# Designing a minibinder against ribonuclease VapC

The target is ribonuclease VapC from Gammaproteobacteria: MIAVDTNVLVRLVVDDPDAPKQMDLAKALLQKAKQVFIPQIVQVELVWVLESAYGFDKASVITLLKQLQHSPCYVLQQPAQFTSALTHFENNPADFSDYLILATCVEHNQALHTFDKKFARLALVNLLKE

The starting binder is: NLLRMMKSFMDLILENGRDFLDPETYEALKALAEEFDRETDPAEQKRIYAEFLAVLKEERERKRAAQ

Backbone model:
């Protein structure tokens, strides 16, 4: 098993005809290593890249995150936190990273506070009102 | 394109997942991917993909419960 950064992971999960050599290298890496470890920071950065660079809508992001979750080829750092964040993201309007922050805070028994009204729709998240 | 993402994922699993899947599960996933390739109706392709993902999820859960 080996770890990947966001750029390598993108070459495994997104077909980009402008980067065929990097796609081949990433696929060969997976075939040799058998499994790829995905750090939690990479999980967050991937979503940002999919939305900002590739124009993915929310439904497409959720589809890809479920592929990461259920593939035997991917090993997620903190998979229970990933699952919790994905479930919240599916049902609520804030960003995937917000729900991953929440999952981390819950793990540490720390109350989370925000200025974001969308995020504070969850009962566990405390809104700071002006 | 969502259908291309579904196809790419099924290909990745069949090319790299064999060592992590029971032979019967692998053959079922392969048959579903072949059915996906033959199908021309996008709604049916999405249904076939949903079944592919459900089969994969069930084996992962079964193996986790056996630990």
């Amino acid at each position: 098993m080996i770890a990947v950064d966001t750029n390598v992971l993108v070459r495994l999960v997104v077909d980009d005809p402008d980067a065929p050599k990097q796609m081949d290298l990433a696929k060969a890496l997976l075939q040799k290593a058998k499994q790829v470890f995905i750090p939690q920071i990479v999980q967050v950065e991937l979503v940002w890249v999919l939305e900002s660079a590739y124009g993915f809508d929310k439904a497409s992001v959720i589809t890809l995150l479920k592929q990461l979750q259920h593939s035997p080829c991917y090993v997620l750092q903190q998979p229970a936190q990933f699952t919790s964040a994905l479930t919240h993201f599916e049902n609520n309007p804030a960003d995937f990273s917000d729900y991953l922050i929440l999952a981390t805070c819950v793990e540490h028994n720390q109350a989370l506070h925000t200025f974001d009204k969308k995020f504070a729709r969850l009962a566990l998240v405390n809104l700071l009102k002006e | 394109n969502l259908l291309r993402m579904m196809k790419s994922f099924m290909d990745l699993i069949l090319e790299n997942g064999r060592d992590f899947l029971d032979p019967e599960t692998y053959e079922a996933l392969k048959a579903l991917a072949e059915e996906f390739d033959r199908e021309t109706d996008p709604a049916e392709q999405k249904r076939i993909y949903a079944e592919f993902l459900a089969v994969l999820k069930e084996e992962r859960e079964r193996k986790r419960a056996a630990q």

Every structure and effect described here is computed rather than measured, with each outcome drawn from a comparison of modelled interfaces.

## The surface around target Pro72

What does F20Y do, adding a hydroxyl to a ring that rests against target Lys34, Gln35 and Pro72? This candidate is predicted to be strongly deleterious. Tyr20 keeps those neighbors and adds hydrogen bonds to the backbone of Lys34 and Gln35, so the contacts do not explain the loss.

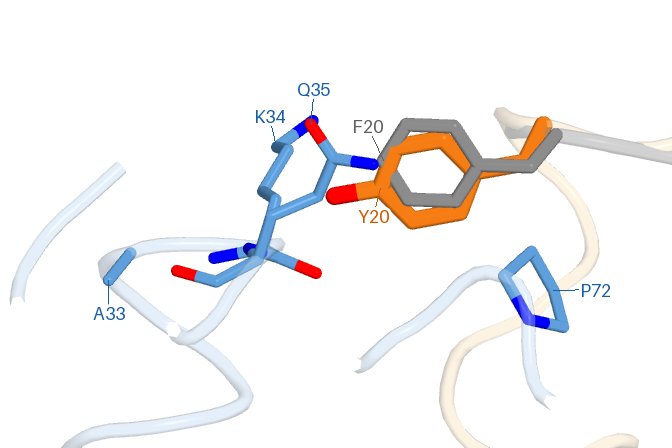
F20Y beside target Lys34, Gln35 and Pro72, with the old side chain gray, the new one orange and target residues blue. Throughout, dashed lines are the polar contacts of just the one model drawn; the text follows the consensus of the predictions, so the two can differ.

Binder Gly17 only grazes target Cys73, so how does G17E fare? The prediction is a severely deleterious effect, and the binder cannot be placed reliably. There may be too little room here for a long side chain.

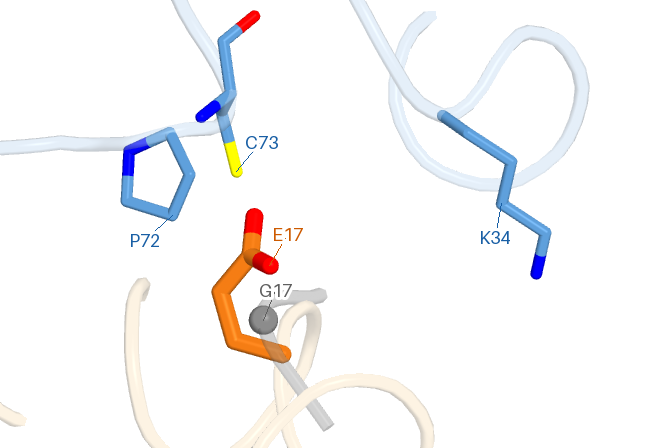
G17E near target Lys34, Pro72 and Cys73.

What about F9I, I13L and L53Y together? Binder Phe9 lies against target Gln67 and Ser71, Ile13 against Ser71, and Leu53 against His70. The set is predicted to be highly deleterious, leaving the binder's position uncertain. Shape may matter along this stretch, though no single replacement can be blamed.

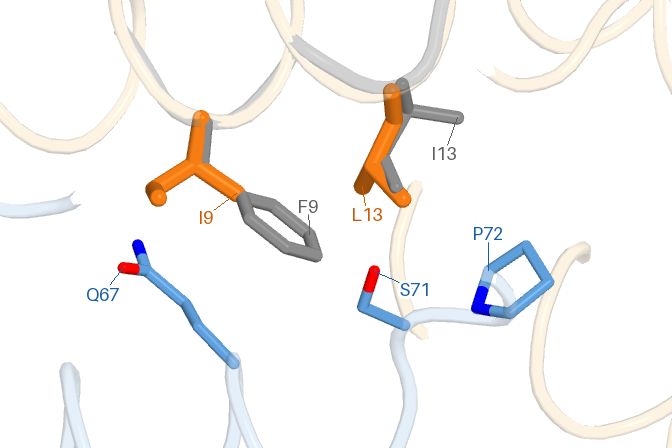
I13L and F9I, laid onto the parent's pose, with target Gln67, Ser71 and Pro72.

How does the binder respond to L2F, F20N and R60Q? Leu2 touches target Thr63, Phe20 covers Lys34, Gln35 and Pro72, and Arg60 hydrogen-bonds to the backbone of His70 and Ser71. The net effect is predicted to be neutral, and the starting design remains the parent sequence. Phe2 extends to target Ala59 and Ser60, Asn20 bonds to the Lys34 backbone, and Gln60 bonds to His70 and the Gln69 backbone. Asn20 leaves target Pro72, but binder Ile13 and Leu21 now reach it, so gains may offset losses.

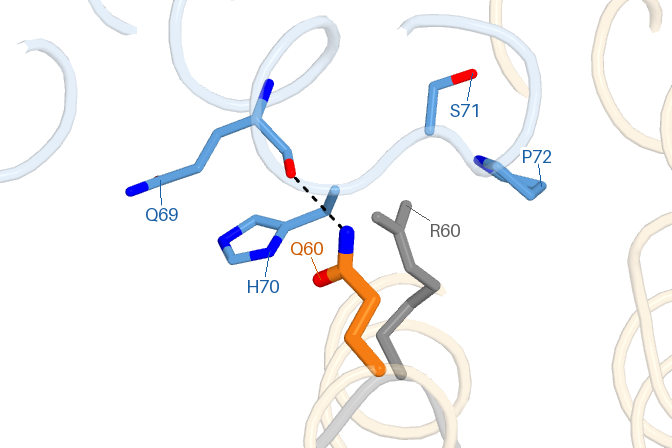
R60Q with target Gln69, His70, Ser71 and Pro72.

## Along the binder's first helix

Binder Met5 sits among target Phe56, Ser60, Thr63 and Leu64, with a backbone hydrogen bond to Gln67. What follows from M5L? It is predicted to be beneficial, and this candidate becomes the parent sequence. Leu5 keeps all these contacts except Ser60. Perhaps leucine, which is less flexible than methionine and favors helices, settles more readily on this largely nonpolar patch.

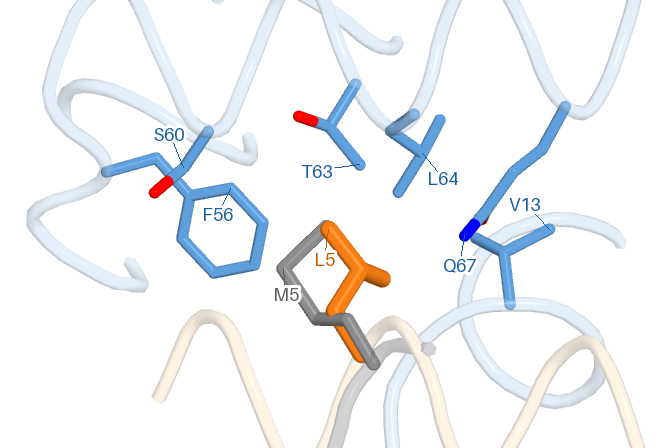
M5L among target Phe56, Ser60, Thr63, Leu64 and Gln67.

What happens with L2T, L5D and K57E, given that Leu2 meets target Thr63, Leu5 occupies the patch by Phe56, and Lys57 leans on His70? A strongly deleterious result is predicted, with no dependable binding arrangement. The cost of burying charged Asp5 against target Phe56 and Leu64 is a plausible cause, though it is not tested alone.

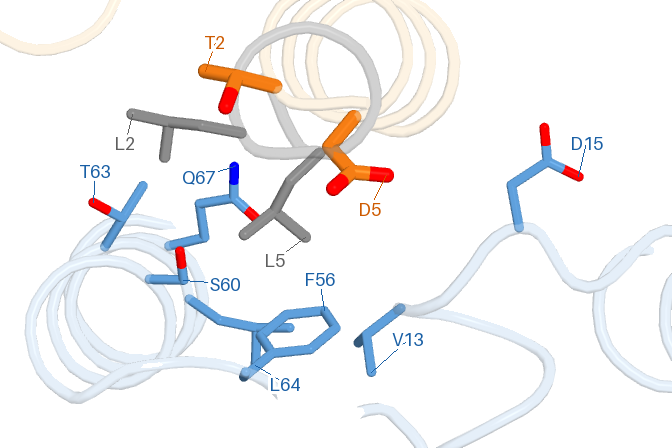
L5D and L2T near target Phe56, Ser60, Thr63 and Leu64.

Binder Ile13 contacts target Ser71, Asn16 contacts Leu30, and Leu56 spans His70 and Pro72. Where do I13W, N16I and L56H lead? Together they are predicted to be very deleterious. Trp13 adds target Pro72 and Ile16 adds Gln31, while His56 loses His70. Binder Leu12 also parts from target Leu30 and Cys73, which suggests that the helix is nudged out of place despite a new salt bridge from binder Glu15 to target Lys27.

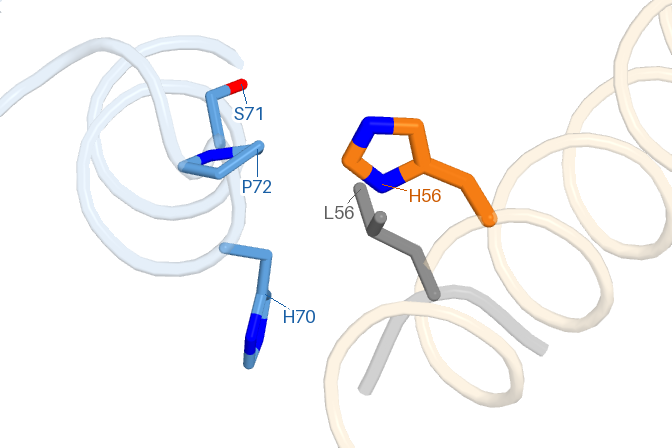
L56H beside target His70, Ser71 and Pro72.

How do M6T, F9Q and G17L compare with the parent sequence? Met6 skims target Gln67, Phe9 rests on Gln67 and Ser71, and Gly17 is just within reach of Cys73. The combination is predicted to be severely deleterious, and no convincing complex emerges. Losing the ring at 9 could be responsible, as could crowding at 17, which would agree with G17E.

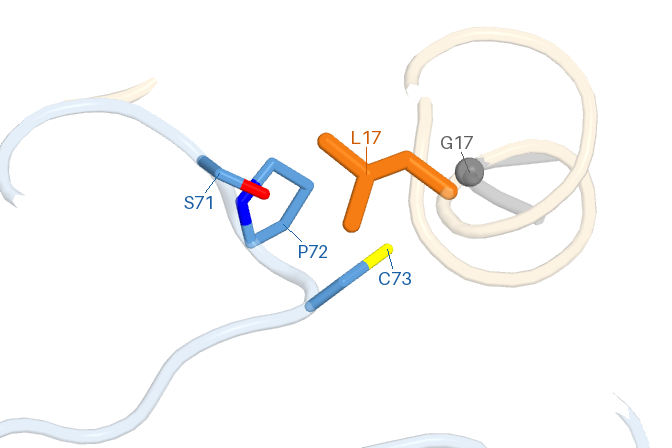
G17L, laid onto the parent's pose, near target Ser71, Pro72 and Cys73.

And what of N1G, M6A and F9Y? Asn1 hydrogen-bonds to target Ser60, while Met6 and Phe9 both lie by Gln67. This candidate is predicted to be strongly deleterious, again without a trustworthy placement. Position 9 may need phenylalanine specifically, since even the candidate with tyrosine suffers, but Phe9 is only ever replaced alongside other residues.

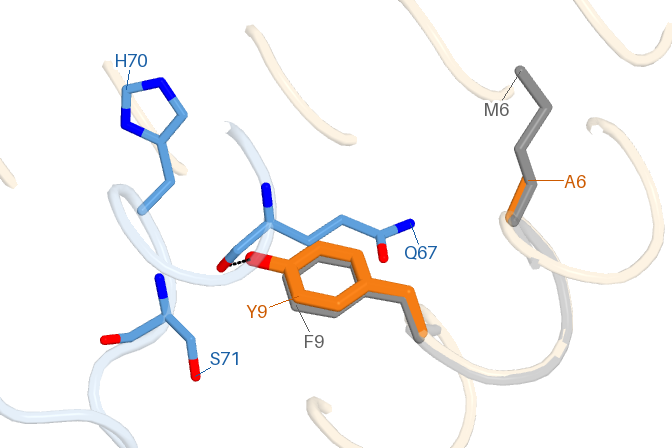
F9Y and M6A near target Gln67, His70 and Ser71.

## Target His70, Lys34 and Leu30

On the binder's third helix, Leu56, Lys57 and Arg60 all touch target His70. Leu56 also meets Pro72, and Arg60 bonds to the backbone of Gln69 and His70. What comes of L56H, K57E and R60Y? The predicted effect is highly deleterious, and the binder adopts a different pose. His56 moves to target Thr63 and Gln67, Tyr60 moves to Lys66 and Gln69, and Glu57 pairs with Lys66 but approaches the like-charged Glu90. Giving up the hold on His70 probably outweighs these new contacts.

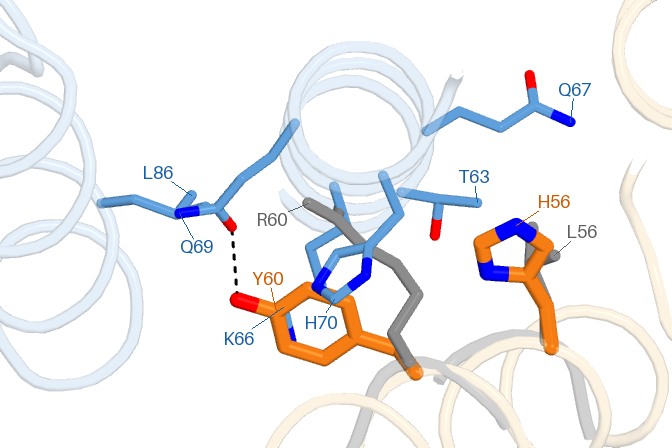
R60Y and L56H, with the old binder laid onto the new pose, near target Thr63, Lys66, Gln67 and Gln69.

What if K57E comes with D19E and F20L instead? Lys57 rests on target His70, Asp19 forms a salt bridge with Lys34, and Phe20 covers Lys34, Gln35 and Pro72. This set is predicted to be beneficial, and all of it passes into the parent sequence. Glu19 preserves the bridge, Leu20 adds target Cys73, and binder Leu21 reaches Pro72, while Glu57 only brushes His70. Leucine may fit this spot more closely than a ring, though its share of the gain is unknown.

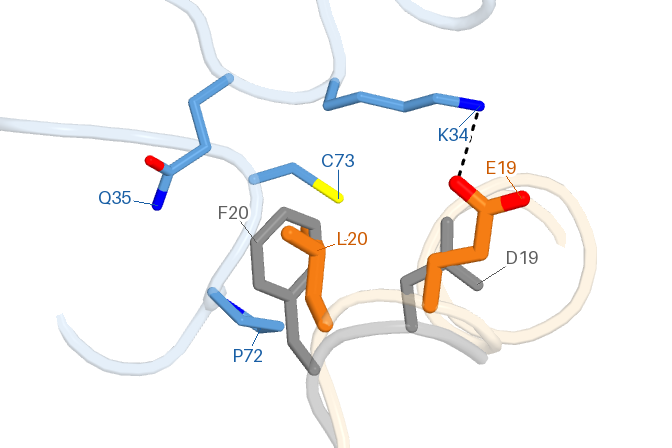
F20L and D19E with target Lys34, Gln35, Pro72 and Cys73.

Binder Leu2 touches target Ser60 and Thr63, binder Leu12 touches Leu30 and Cys73, and Tyr49 hydrogen-bonds to Gln67. How do L2I, L12F and Y49H turn out? The prediction is beneficial, so the parent sequence takes up all three. Ile2 adds target Ala59, Phe12 adds Tyr74, and His49 keeps the bond to Gln67. Fuller nonpolar coverage is a likely reason, although no replacement can be credited alone.

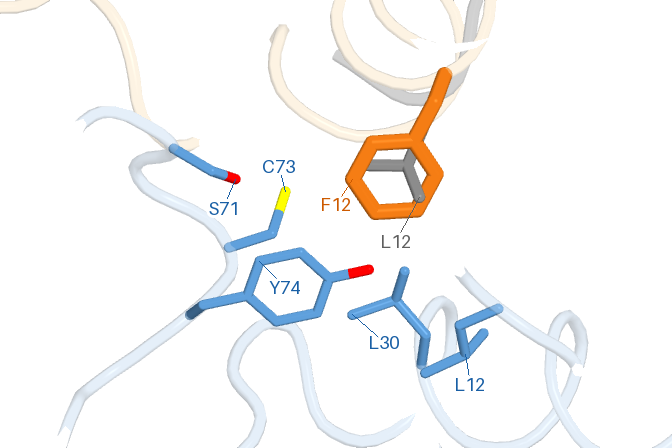
L12F among target Leu12, Leu30, Ser71, Cys73 and Tyr74.

## From target Asp15 across to Pro72

What is the effect of L5Q, L21A and L56Q? Leu5 fills the patch by target Phe56 and Leu64, Leu21 touches Pro72, and Leu56 touches both His70 and Pro72. They are predicted to be severely deleterious. Gln5 turns toward target Val14 and Asp15, Ala21 makes no lasting contact, and Gln56 trades His70 for Ser71. Binder Phe12 also loses target Cys73 and Tyr74. Polar or smaller side chains seem to be poor substitutes for this set of leucines.

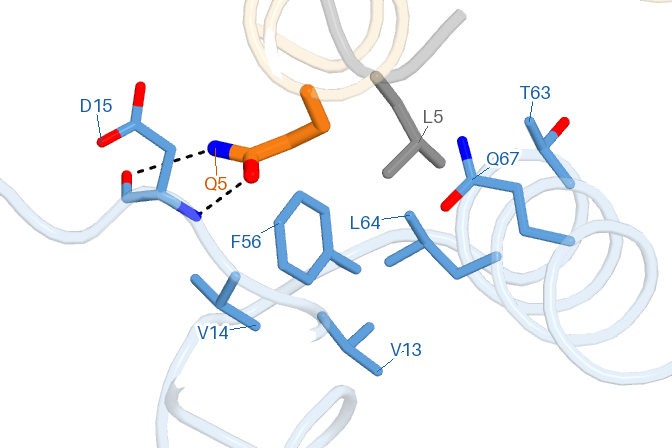
L5Q near target Val14, Asp15, Phe56 and Leu64.

Binder Ile13 meets target Ser71, Leu53 meets Gln67 and His70, and Glu57 now hydrogen-bonds to His70. What do I13Y, L53F and E57D bring? A strongly deleterious effect is predicted, and where the binder sits becomes unclear. The rings may crowd the interface, or the shorter aspartate may fall short of His70.

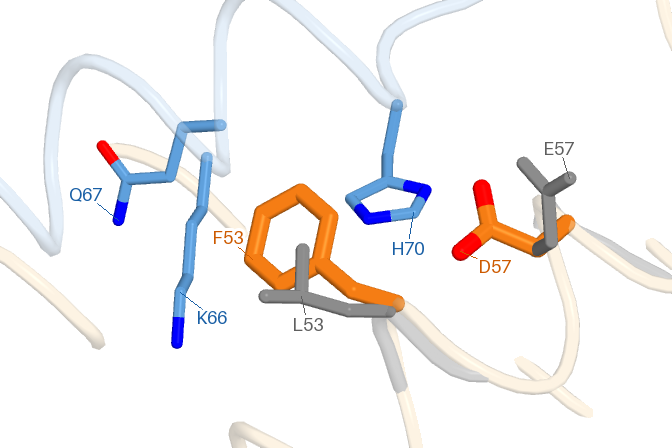
L53F and E57D, laid onto the parent's pose, with target Lys66, Gln67 and His70.

What happens when R4L removes the arginine that forms a salt bridge with target Asp15? The replacement is predicted to be neutral and is not carried forward. Leu4 has no consistent partner on the target, so the bridge appears to contribute little, perhaps because water competes for both charges.

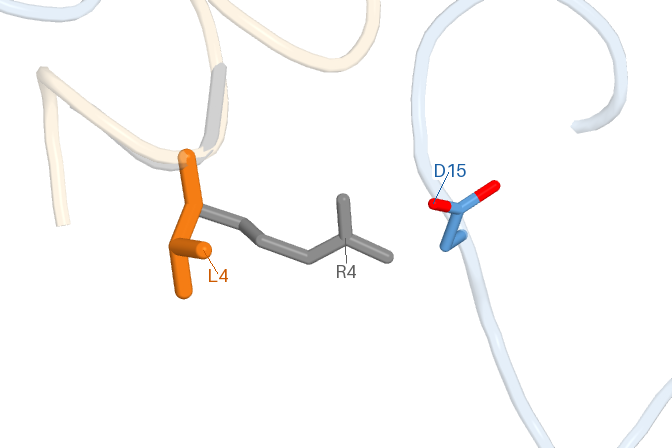
R4L beside target Asp15.

How about S8K, L20V and L53M? Ser8 grazes target Asp15, Leu20 spans Lys34, Gln35, Pro72 and Cys73, and Leu53 lies on Gln67 and His70. This candidate is predicted to be highly deleterious. Lys8 gains a salt bridge to target Asp15 and Met53 adds Lys66, but Val20 retains only Pro72. Binder Leu56 also loses Pro72, and Glu57 loses its bond to His70. The new charge pair apparently cannot make up for these losses.

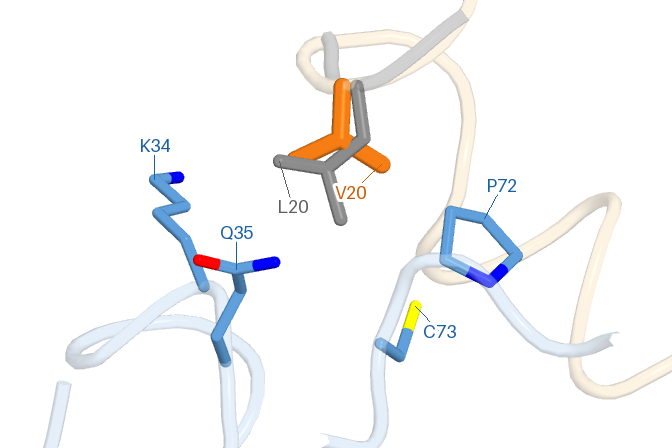
L20V with target Lys34, Gln35, Pro72 and Cys73.

What does E19D do, shortening the acid that pairs with target Lys34? It is predicted to be neutral, and the parent sequence keeps Glu19. Asp19 makes the same salt bridge, so length seems unimportant here. The earlier gain therefore more likely came from F20L, K57E or both.

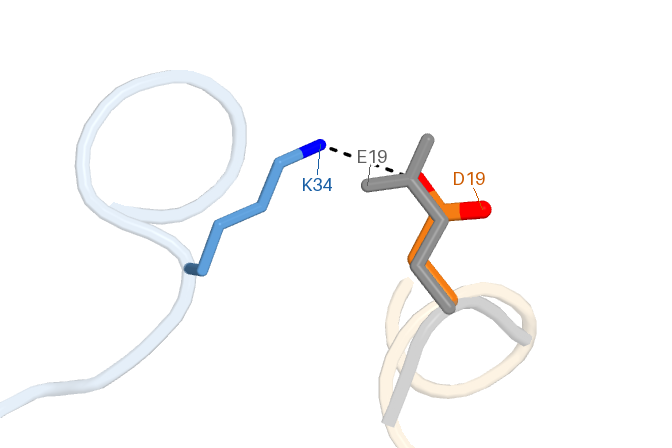
E19D beside target Lys34.

Binder Leu21 rests on target Pro72 from the loop after the first helix. How does L21F fare? The replacement is predicted to be strongly deleterious. Phe21 still touches Pro72, and binder Asn16 gains a hydrogen bond to target Gln31, but Leu20 loses target Lys34, Gln35 and Cys73. The larger ring probably displaces its neighbor.

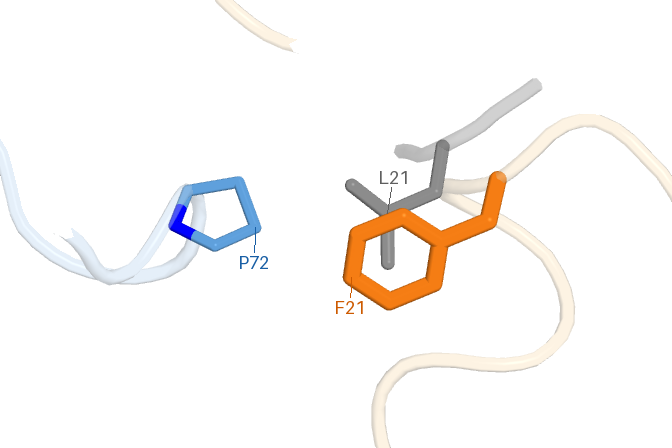
L21F against target Pro72.

## The whole interface

The best design carries L2I, M5L, L12F, D19E, F20L, Y49H and K57E. Its modelled interface is confident and is predicted to be far better than that of the starting binder.

Its sequence is: NILRLMKSFMDFILENGRELLDPETYEALKALAEEFDRETDPAEQKRIHAEFLAVLEEERERKRAAQ

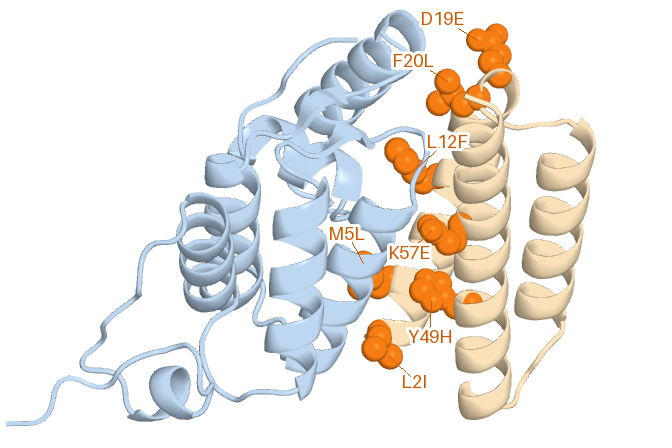
The final complex, with the target pale blue, the binder pale orange and side chains that differ from the start as orange spheres.

What does this target want from a binder? The predictions favor a well-fitted nonpolar face along the first helix. Leu5, the only replacement beneficial in isolation, occupies the patch by target Phe56 and Leu64, with Ile2 nearby. Phe9 and Ile13 cover target Ser71, Phe12 reaches Leu30, Cys73 and Tyr74, and Leu20 and Leu21 meet at Pro72.

On the third helix, they favor Leu53 and Leu56 against target His70, with hydrogen bonds from Glu57 to His70, from Arg60 to the nearby backbone, and from histidine or tyrosine at 49 to Gln67. Support for these choices comes from combined replacements. There is more freedom at binder position 19, where either acid serves, and at position 4, where the salt bridge appears dispensable.

The clearest things to avoid are glutamate in place of Gly17, tyrosine at 20 and phenylalanine at 21. Combined replacements also argue against polar residues at 5 and 56, rings at 13 and 53, and any change to Phe9. Overall, the predictions favor preserving the close fit of the helices over adding new hydrogen bonds or salt bridges.